# A nanobody against a BON domain-containing protein

The target was a BON domain-containing protein from an Armatimonadota bacterium.

Target sequence: MGYQKGGGAEADLVELVEESLLEDEQVRSQWIEVSREEGVIYLRGRAPNARAREAATRAAARVPGVHAVVNELEIRP

Starting nanobody, numbered sequentially rather than by an antibody scheme: QVQLQESGGGLVQPGGSLRLSCAASGRTSRYYPMGWFRQAPGKGREFVASIRWKDGTTDYTDSVKGRFTISRDNAKNTMYLQMNNLKPEDTATYYCARSNFIGSSRDEEPYIHWGQGTQVTVSS

The two are predicted to dock like this:
């Protein structure tokens, strides 16, 4: 189960990250739940391989306002 | 917390139409897919259709393609399933569901939030 804190500013950052993930061809088909604590983004779910998992980290990290990404995606081919 | 409520089920003759609605409330995100699943008596729950709000990507199980249309009304935070040319094999309890993952899937596993279900009966 994903964790999301309520509130406008926190929801905005999560939505920006979600949009960045959907725009990335290597990432958009992965099962990714996005949550945040302050400026730290957490990714949970599944990636098919390490390259795809890293692509998800990069897609999240490039969003303005993200200070760190904790990638908890499990590799499941 | 997401809450989902289906409506629009009923009894209809073969060839008829129904429109199911799924109203979503609570915390929602337009980036996570929503979908419809159905369960006939004595059978497992199966995928019917899904839609991702942000880009409108849809998917349908083969047996309903061309007959069912999934859609969303952004202003009402409501998903619909327009069911045309209904057949007896469409008889089932229909559930709306929302994923907590941005990826699409026909599997139940990524769908975390579920409605109570609405009955569709197509008499032969």
């Amino acid at each position: 189960m994903g964790y999301q804190k309520g509130g406008g500013a926190e929801a905005d950052l999560v939505e920006l990250v979600e949009e960045s993930l959907l725009e990335d061809e290597q990432v958009r088909s992965q099962w990714i739940e996005v949550s945040r604590e302050e400026g730290v983004i957490y990714l949970r779910g599944r990636a098919p391989n390490a390259r795809a998992r890293e692509a998800a980290t990069r897609a999240a990290a490039r969003v303005p306002g993200v200070h760190a990404v904790v990638n908890e995606l499990e590799i499941r081919p | 917390q997401v809450q989902l409520q289906e409506s629009g089920g009923g009894l209809v003759q073969p060839g008829g139409s129904l429109r199911l609605s799924c109203a979503a409330s609570g915390r929602t995100s337009r980036y996570y897919p929503m979908g419809w699943f159905r369960q006939a008596p004595g059978k497992g729950r199966e995928f019917v259709a899904s839609i991702r709000w942000k880009d409108g990507t849809t998917d349908y199980t083969d047996s309903v393609k061309g007959r069912f249309t999934i859609s969303r009304d952004n202003a009402k935070n409501t998903m619909y399933l327009q069911m045309n040319n209904l057949k007896p094999e469409d008889t089932a309890t229909y559930y709306c569901a929302r994923s907590n993952f941005i990826g699409s899937s026909r599997d139940e596993e990524p769908y975390i939030h579920w409605g109570q279900g609405t009955q569709v009966t197509v008499s032969s």

All structures and effects described here were computed, not measured, and each outcome reflects how a structure prediction model rated the interface.

## CDR1 and the target's Glu18

The first edit was Tyr32Thr, in the binder's CDR1. The starting design could not be placed confidently on the target, so Tyr32 had no assignable contacts. Predicted affinity increased, and the variant became the incumbent. Thr32 only grazed the target's Glu18, too little to explain the gain. The smaller side chain may have let the surrounding loops settle against the target.

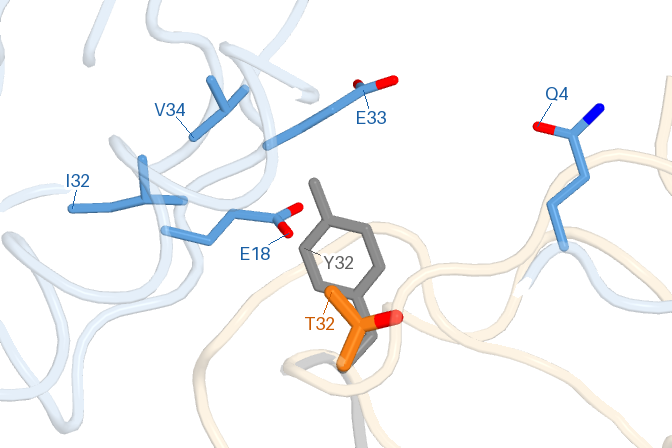
Tyr32Thr near the target's Glu18, Ile32 and Glu33, with the old side chain in gray, the new one in orange and target residues in blue. Here and below, any dashes link polar atoms that lie close in one sampled model; the discussion ignores those that don't recur across predictions.

## CDR3 along the target's Trp31 to Glu33

The binder's Asn100, which packed against the target's Glu33 and hydrogen-bonded to it, was changed by Asn100Thr. The edit was predicted to be tolerated, without a gain, and the incumbent stayed. Thr100 kept both interactions, as a hydroxyl can replace an amide in donating a hydrogen bond to a carboxylate.

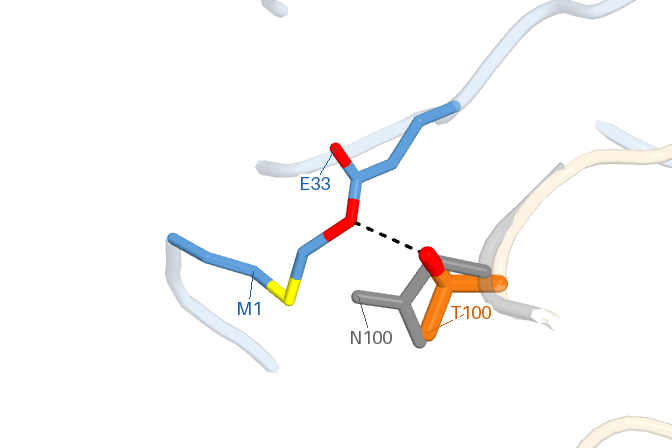
Asn100Thr with the target's Met1 and Glu33.

Ile102Leu altered a binder residue that lay against Glu18, Leu21 and Leu22 of the target's helix and Ile32 of its strand, with a backbone-to-backbone hydrogen bond to Ile32. Predicted binding was essentially unchanged, and isoleucine was retained. Leu102 preserved the helix contacts and the backbone bond, although its packing on Ile32 disappeared, as did that of the binder's Ser105 on the target's Trp31. This largely hydrophobic patch apparently accepted either aliphatic shape.

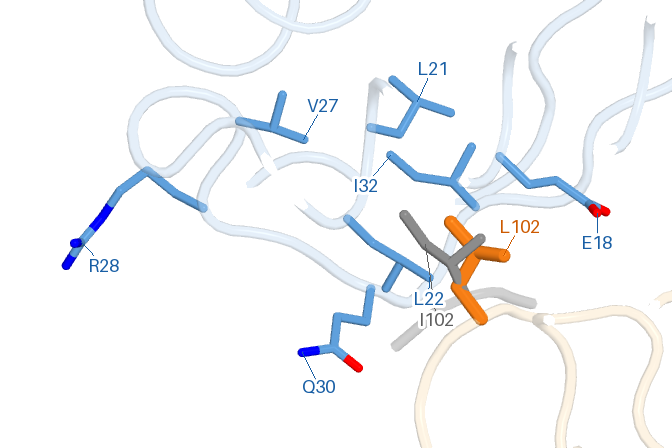
Ile102Leu among the target's Glu18, Leu21, Leu22 and Ile32.

Farther along CDR3, Pro110Phe replaced a proline that rested on the target's Trp31. The predicted effect was positive, and this variant took over as the incumbent. Phe110 also packed on Trp31, and in CDR1 the binder's Tyr31 gained a hydrogen bond to the target's Glu19. A phenyl ring offers an indole more surface than proline does, which may have steadied the whole pose.

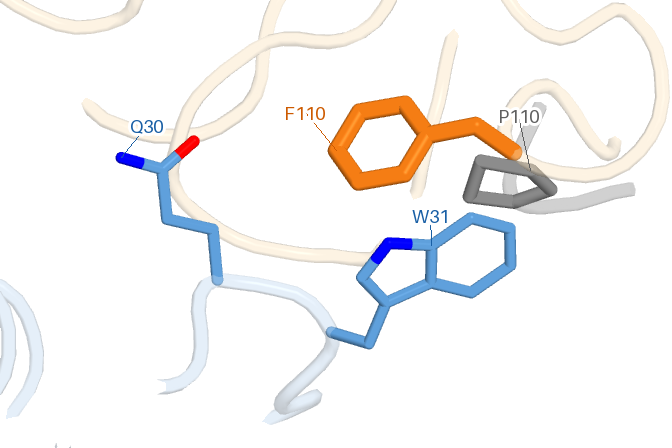
Pro110Phe beside the target's Gln30 and Trp31.

## The patch between the target's helix and strand

In the new incumbent, the binder's Ile102 touched the target's Gln30 as well as its earlier partners. The next variant carried Ile102Tyr. Predicted affinity decreased sharply. Tyr102 nevertheless kept those contacts and added a hydrogen bond to the backbone of the target's Ser29. Elsewhere, the binder's Arg27 and Arg30 packed on the target's Val14 and Glu15, respectively, and its Lys54 formed a salt bridge with the target's Glu19. These additions did not explain the loss; possibly the flat, polar-tipped ring fitted less well than an aliphatic chain.

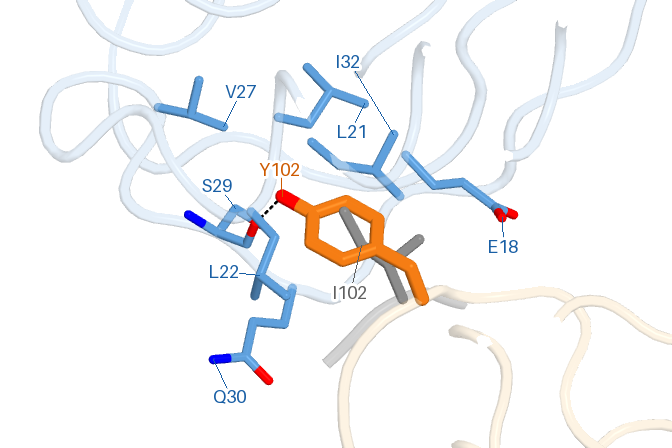
Ile102Tyr with the target's Leu21, Leu22, Ser29 and Ile32.

Ile102His put an imidazole in place of the same isoleucine between helix and strand. This was predicted to be severely damaging, and the model no longer found a reliable binding arrangement. A polar ring was probably a poor partner for the target's Leu21, Leu22 and Ile32.

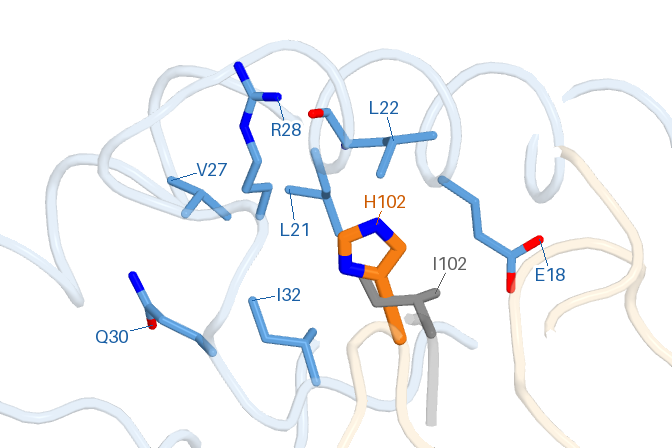
Ile102His near the target's Leu21, Leu22 and Ile32.

## The binder's aromatic residues and position 100

One variant combined Tyr31Glu, Phe101Leu and Phe110Leu. The binder's Tyr31 had lain along the target's Glu15, Glu18, Glu19 and Leu22, hydrogen-bonding to Glu19. Phe101 had covered the target's Trp31, Ile32 and Glu33, and Phe110 had met Trp31. Predicted binding was much weaker, with no dependable pose. Placing a carboxylate among glutamates and removing rings from the tryptophan were both plausible causes, but this variant could not separate them.

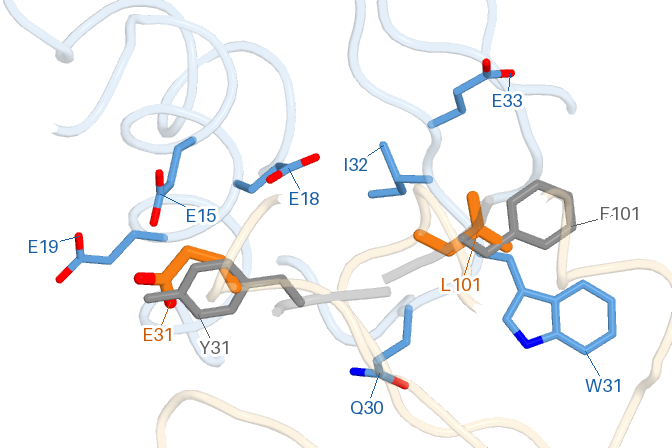
Phe101Leu and Tyr31Glu with the target's Glu15, Glu18, Glu19, Trp31, Ile32 and Glu33.

Asn100Val removed the binder's amide that packed on and hydrogen-bonded to the target's Glu33. The predicted effect was neutral, leaving the incumbent in place. Val100 still packed on Glu33 but had no side-chain donor, which suggested that the hydrogen bond was dispensable.

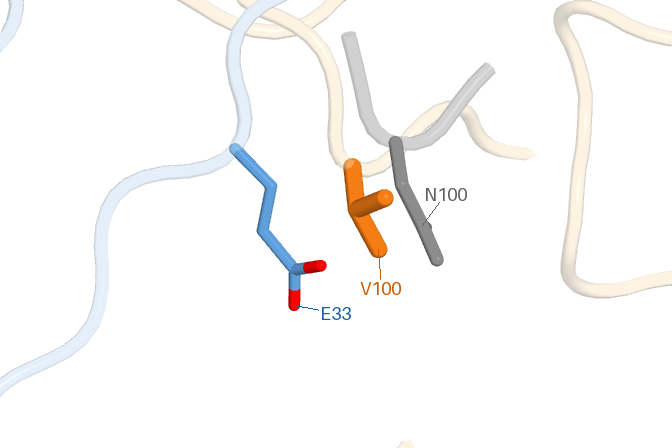
Asn100Val beside the target's Glu33.

The same asparagine beside the target's Glu33 was next replaced through Asn100Phe. Predicted affinity fell steeply. Phe100 packed on Glu33 without a hydrogen bond, just as valine had, so the contacts did not account for the difference. The ring may have been awkward to accommodate in this particular design.

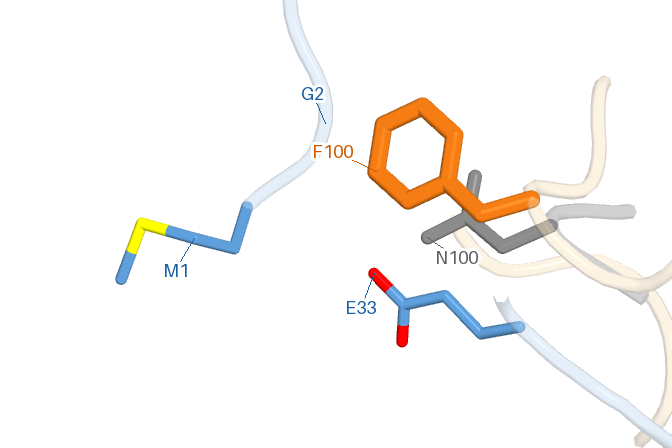
Asn100Phe with the target's Met1, Gly2 and Glu33.

Arg27His, Asn100Leu and Phe101Asp were then made together. The binder's Arg27 had only brushed the target's Val14 and Glu18, whereas Asn100 bonded to Glu33 and Phe101 spanned the strand segment from Trp31 to Glu33. The predicted effect was strongly negative, and the pose became uncertain. Aspartate at 101 was a reasonable suspect, since it exchanged a hydrophobic ring for a negative charge near Glu33, but its share of the loss was not isolated.

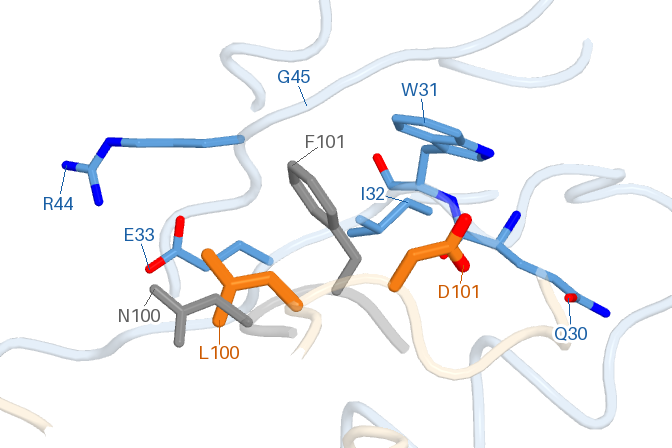
Phe101Asp and Asn100Leu, laid onto the earlier design's pose, with the target's Trp31, Ile32 and Glu33.

Phe101Leu was also tried alone, changing only the binder's ring over the target's Trp31, Ile32 and Glu33. Predicted binding was far weaker. Leu101 reached the same residues, so being hydrophobic and in contact was not enough. The broad, flat face of phenylalanine probably matched this surface better. The edit could by itself have accounted for much of the loss in the earlier combination that contained it.

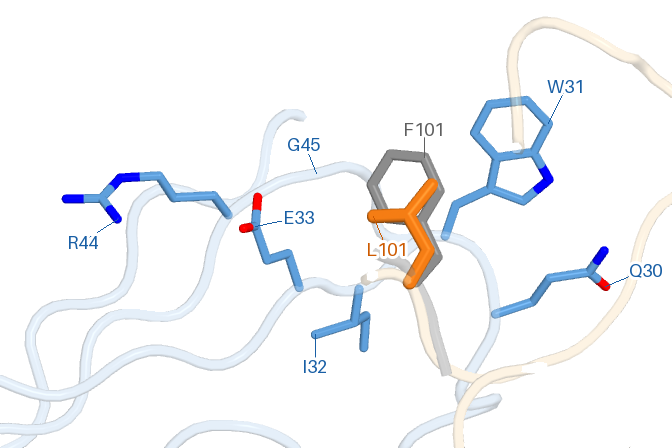
Phe101Leu against the target's Trp31, Ile32 and Glu33.

Another variant joined Tyr31Phe, Phe101Tyr and Ser105Tyr. In the incumbent, Tyr31 packed along the target's helix and bonded to Glu19, Phe101 lay on the strand, and Ser105 made only glancing contact with the target's Trp31. The combination was predicted to be highly damaging. Phe31 kept its packing but lost the hydrogen bond, and Tyr101 kept the strand contacts. Tyr105 packed on the target's Gln30 and Trp31 and hydrogen-bonded to the backbone of its Ser29 and Gln30. The missing hydroxyl at 31, the extra one at 101 or the bulk at 105 could each have been responsible.

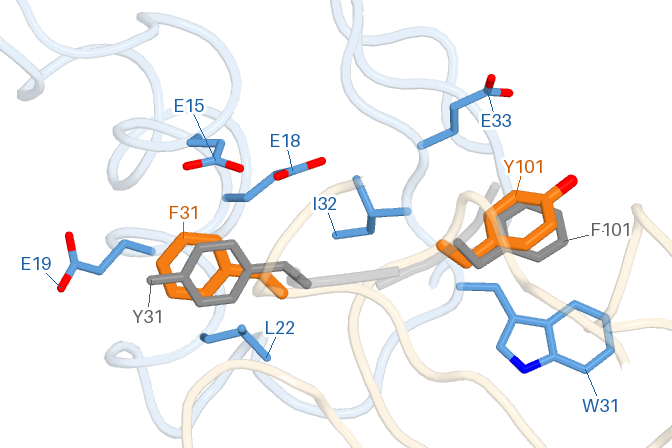
Tyr31Phe and Phe101Tyr with the target's Glu15, Glu18, Glu19, Leu22, Trp31, Ile32 and Glu33.

## Contacts around the target's Leu22 and Gln30

Ile102Ser shortened the binder's side chain that lay among the target's Glu18, Leu21, Leu22, Gln30 and Ile32. Predicted affinity dropped markedly, and no pose could be assigned with confidence. Serine presumably left the hydrophobic patch uncovered. Together with the leucine, tyrosine and histidine variants, this pointed to a need for a medium-sized aliphatic side chain.

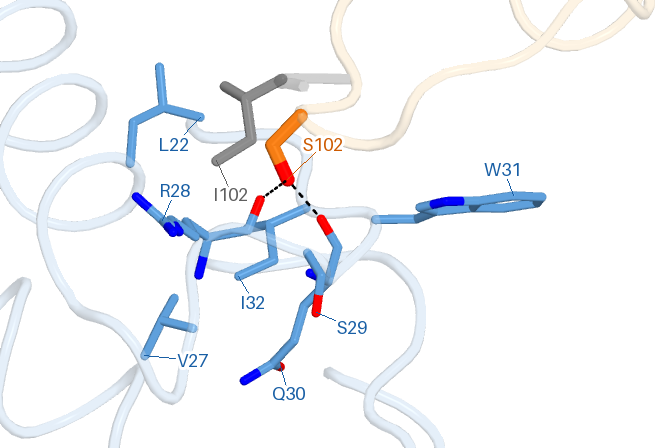
Ile102Ser near the target's Leu22, Gln30 and Ile32.

Tyr31Arg, Gly103Val and Asp107Met came as a set. The binder's Tyr31 had packed on the glutamate-rich helix, Gly103 had skimmed the target's Gln30, and Asp107 had leaned on its Trp31. The variant was predicted to bind much more weakly and lacked a well-defined pose. Arginine complemented the helix in charge, but may not have replaced the ring's packing. Valine could also have restricted the loop where glycine had allowed it to bend, and no single edit could be blamed.

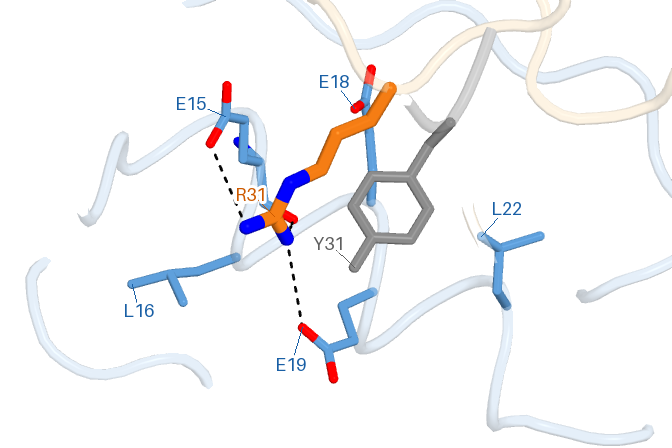
Tyr31Arg beside the target's Glu15, Glu18, Glu19 and Leu22.

## The target's Glu15 and Glu33

Arg30Gly, Thr57Ile and Asn100Thr altered all three CDRs. The binder's Arg30 had formed a salt bridge with the target's Glu15 and a hydrogen bond to it through its own backbone. Thr57 had no stable target contact, and Asn100 packed on and bonded to Glu33. The combination was predicted to be advantageous and became the incumbent.

Gly30 kept the backbone bond, while the binder's Lys54 now supplied a salt bridge to Glu15. Ile57 made no lasting contact, and Thr100 packed on Glu33 without a hydrogen bond. The binder's Tyr31 gained a backbone hydrogen bond to the target's Glu18, and Phe110 reached the target's Gln30, while the binder's Ser29 lost a hydrogen bond to Glu18. Glycine may have let CDR1 reseat on the helix, but the credit could not be divided. Asn100Thr alone had been neutral in an earlier design.

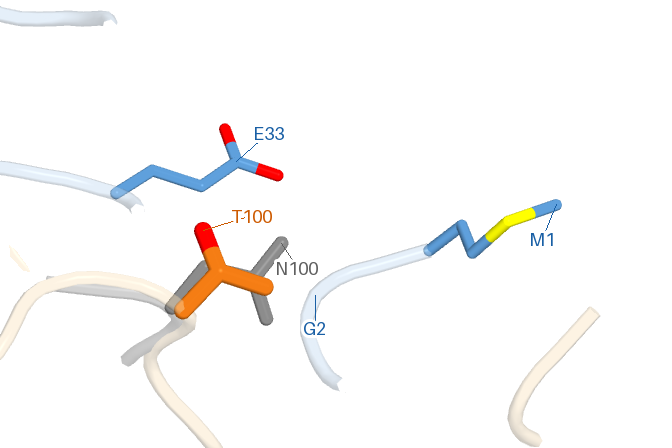
Asn100Thr with the target's Met1, Gly2 and Glu33.

Thr100Tyr then replaced the binder's threonine resting on the target's Glu33. Predicted affinity stayed about level, so threonine remained. Tyr100 likewise packed on Glu33. The earlier loss with phenylalanine therefore did not reflect a general exclusion of rings. Either the hydroxyl or the changed background may have mattered, and the contacts did not say which.

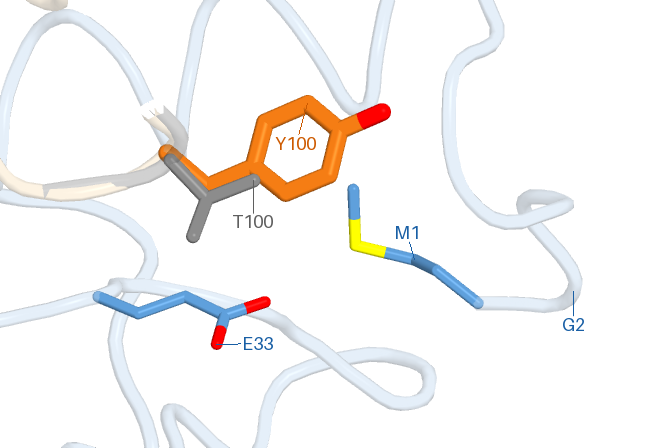
Thr100Tyr with the target's Met1, Gly2 and Glu33.

## The interface as a whole

The best design carried Arg30Gly, Tyr32Thr, Thr57Ile, Asn100Thr and Pro110Phe. Its predicted binding was far stronger than that of the starting nanobody, although its modelled interface was only moderately confident.

Final sequence: QVQLQESGGGLVQPGGSLRLSCAASGRTSGYTPMGWFRQAPGKGREFVASIRWKDGITDYTDSVKGRFTISRDNAKNTMYLQMNNLKPEDTATYYCARSTFIGSSRDEEFYIHWGQGTQVTVSS

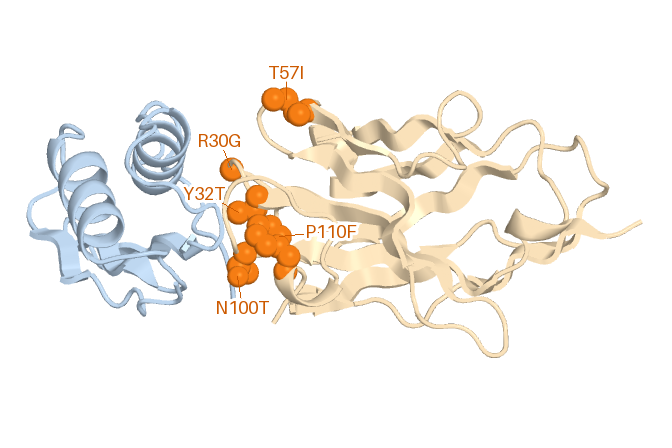
The final complex, with the target in pale blue, the binder in pale orange and side chains that differ from the start as orange spheres.

The predictions favored a hydrophobic CDR3 laid along the target's strand. Binder position 102 called for isoleucine or leucine against the target's Leu21 and Leu22, with a backbone bond to its Ile32. Phenylalanine was preferred to leucine at 101 and to proline at 110, both beside the target's Trp31. Position 100 accepted asparagine, threonine, valine and, in the final background, tyrosine, and needed no hydrogen bond to the target's Glu33.

On the acidic helix, the predictions favored threonine over tyrosine at binder position 32, and a design in which the binder's Ser29, Gly30 backbone and Lys54 engaged Glu15 while its Tyr31 packed on Glu18, Glu19 and Leu22. Every variant that replaced Tyr31 had much weaker predicted binding, though always with other edits present. The clearest choices to avoid were tyrosine, histidine or serine at 102, leucine at 101 and, in the background tested, phenylalanine at 100. Added contacts did not offset what appeared to be a poorer fit at the hydrophobic center.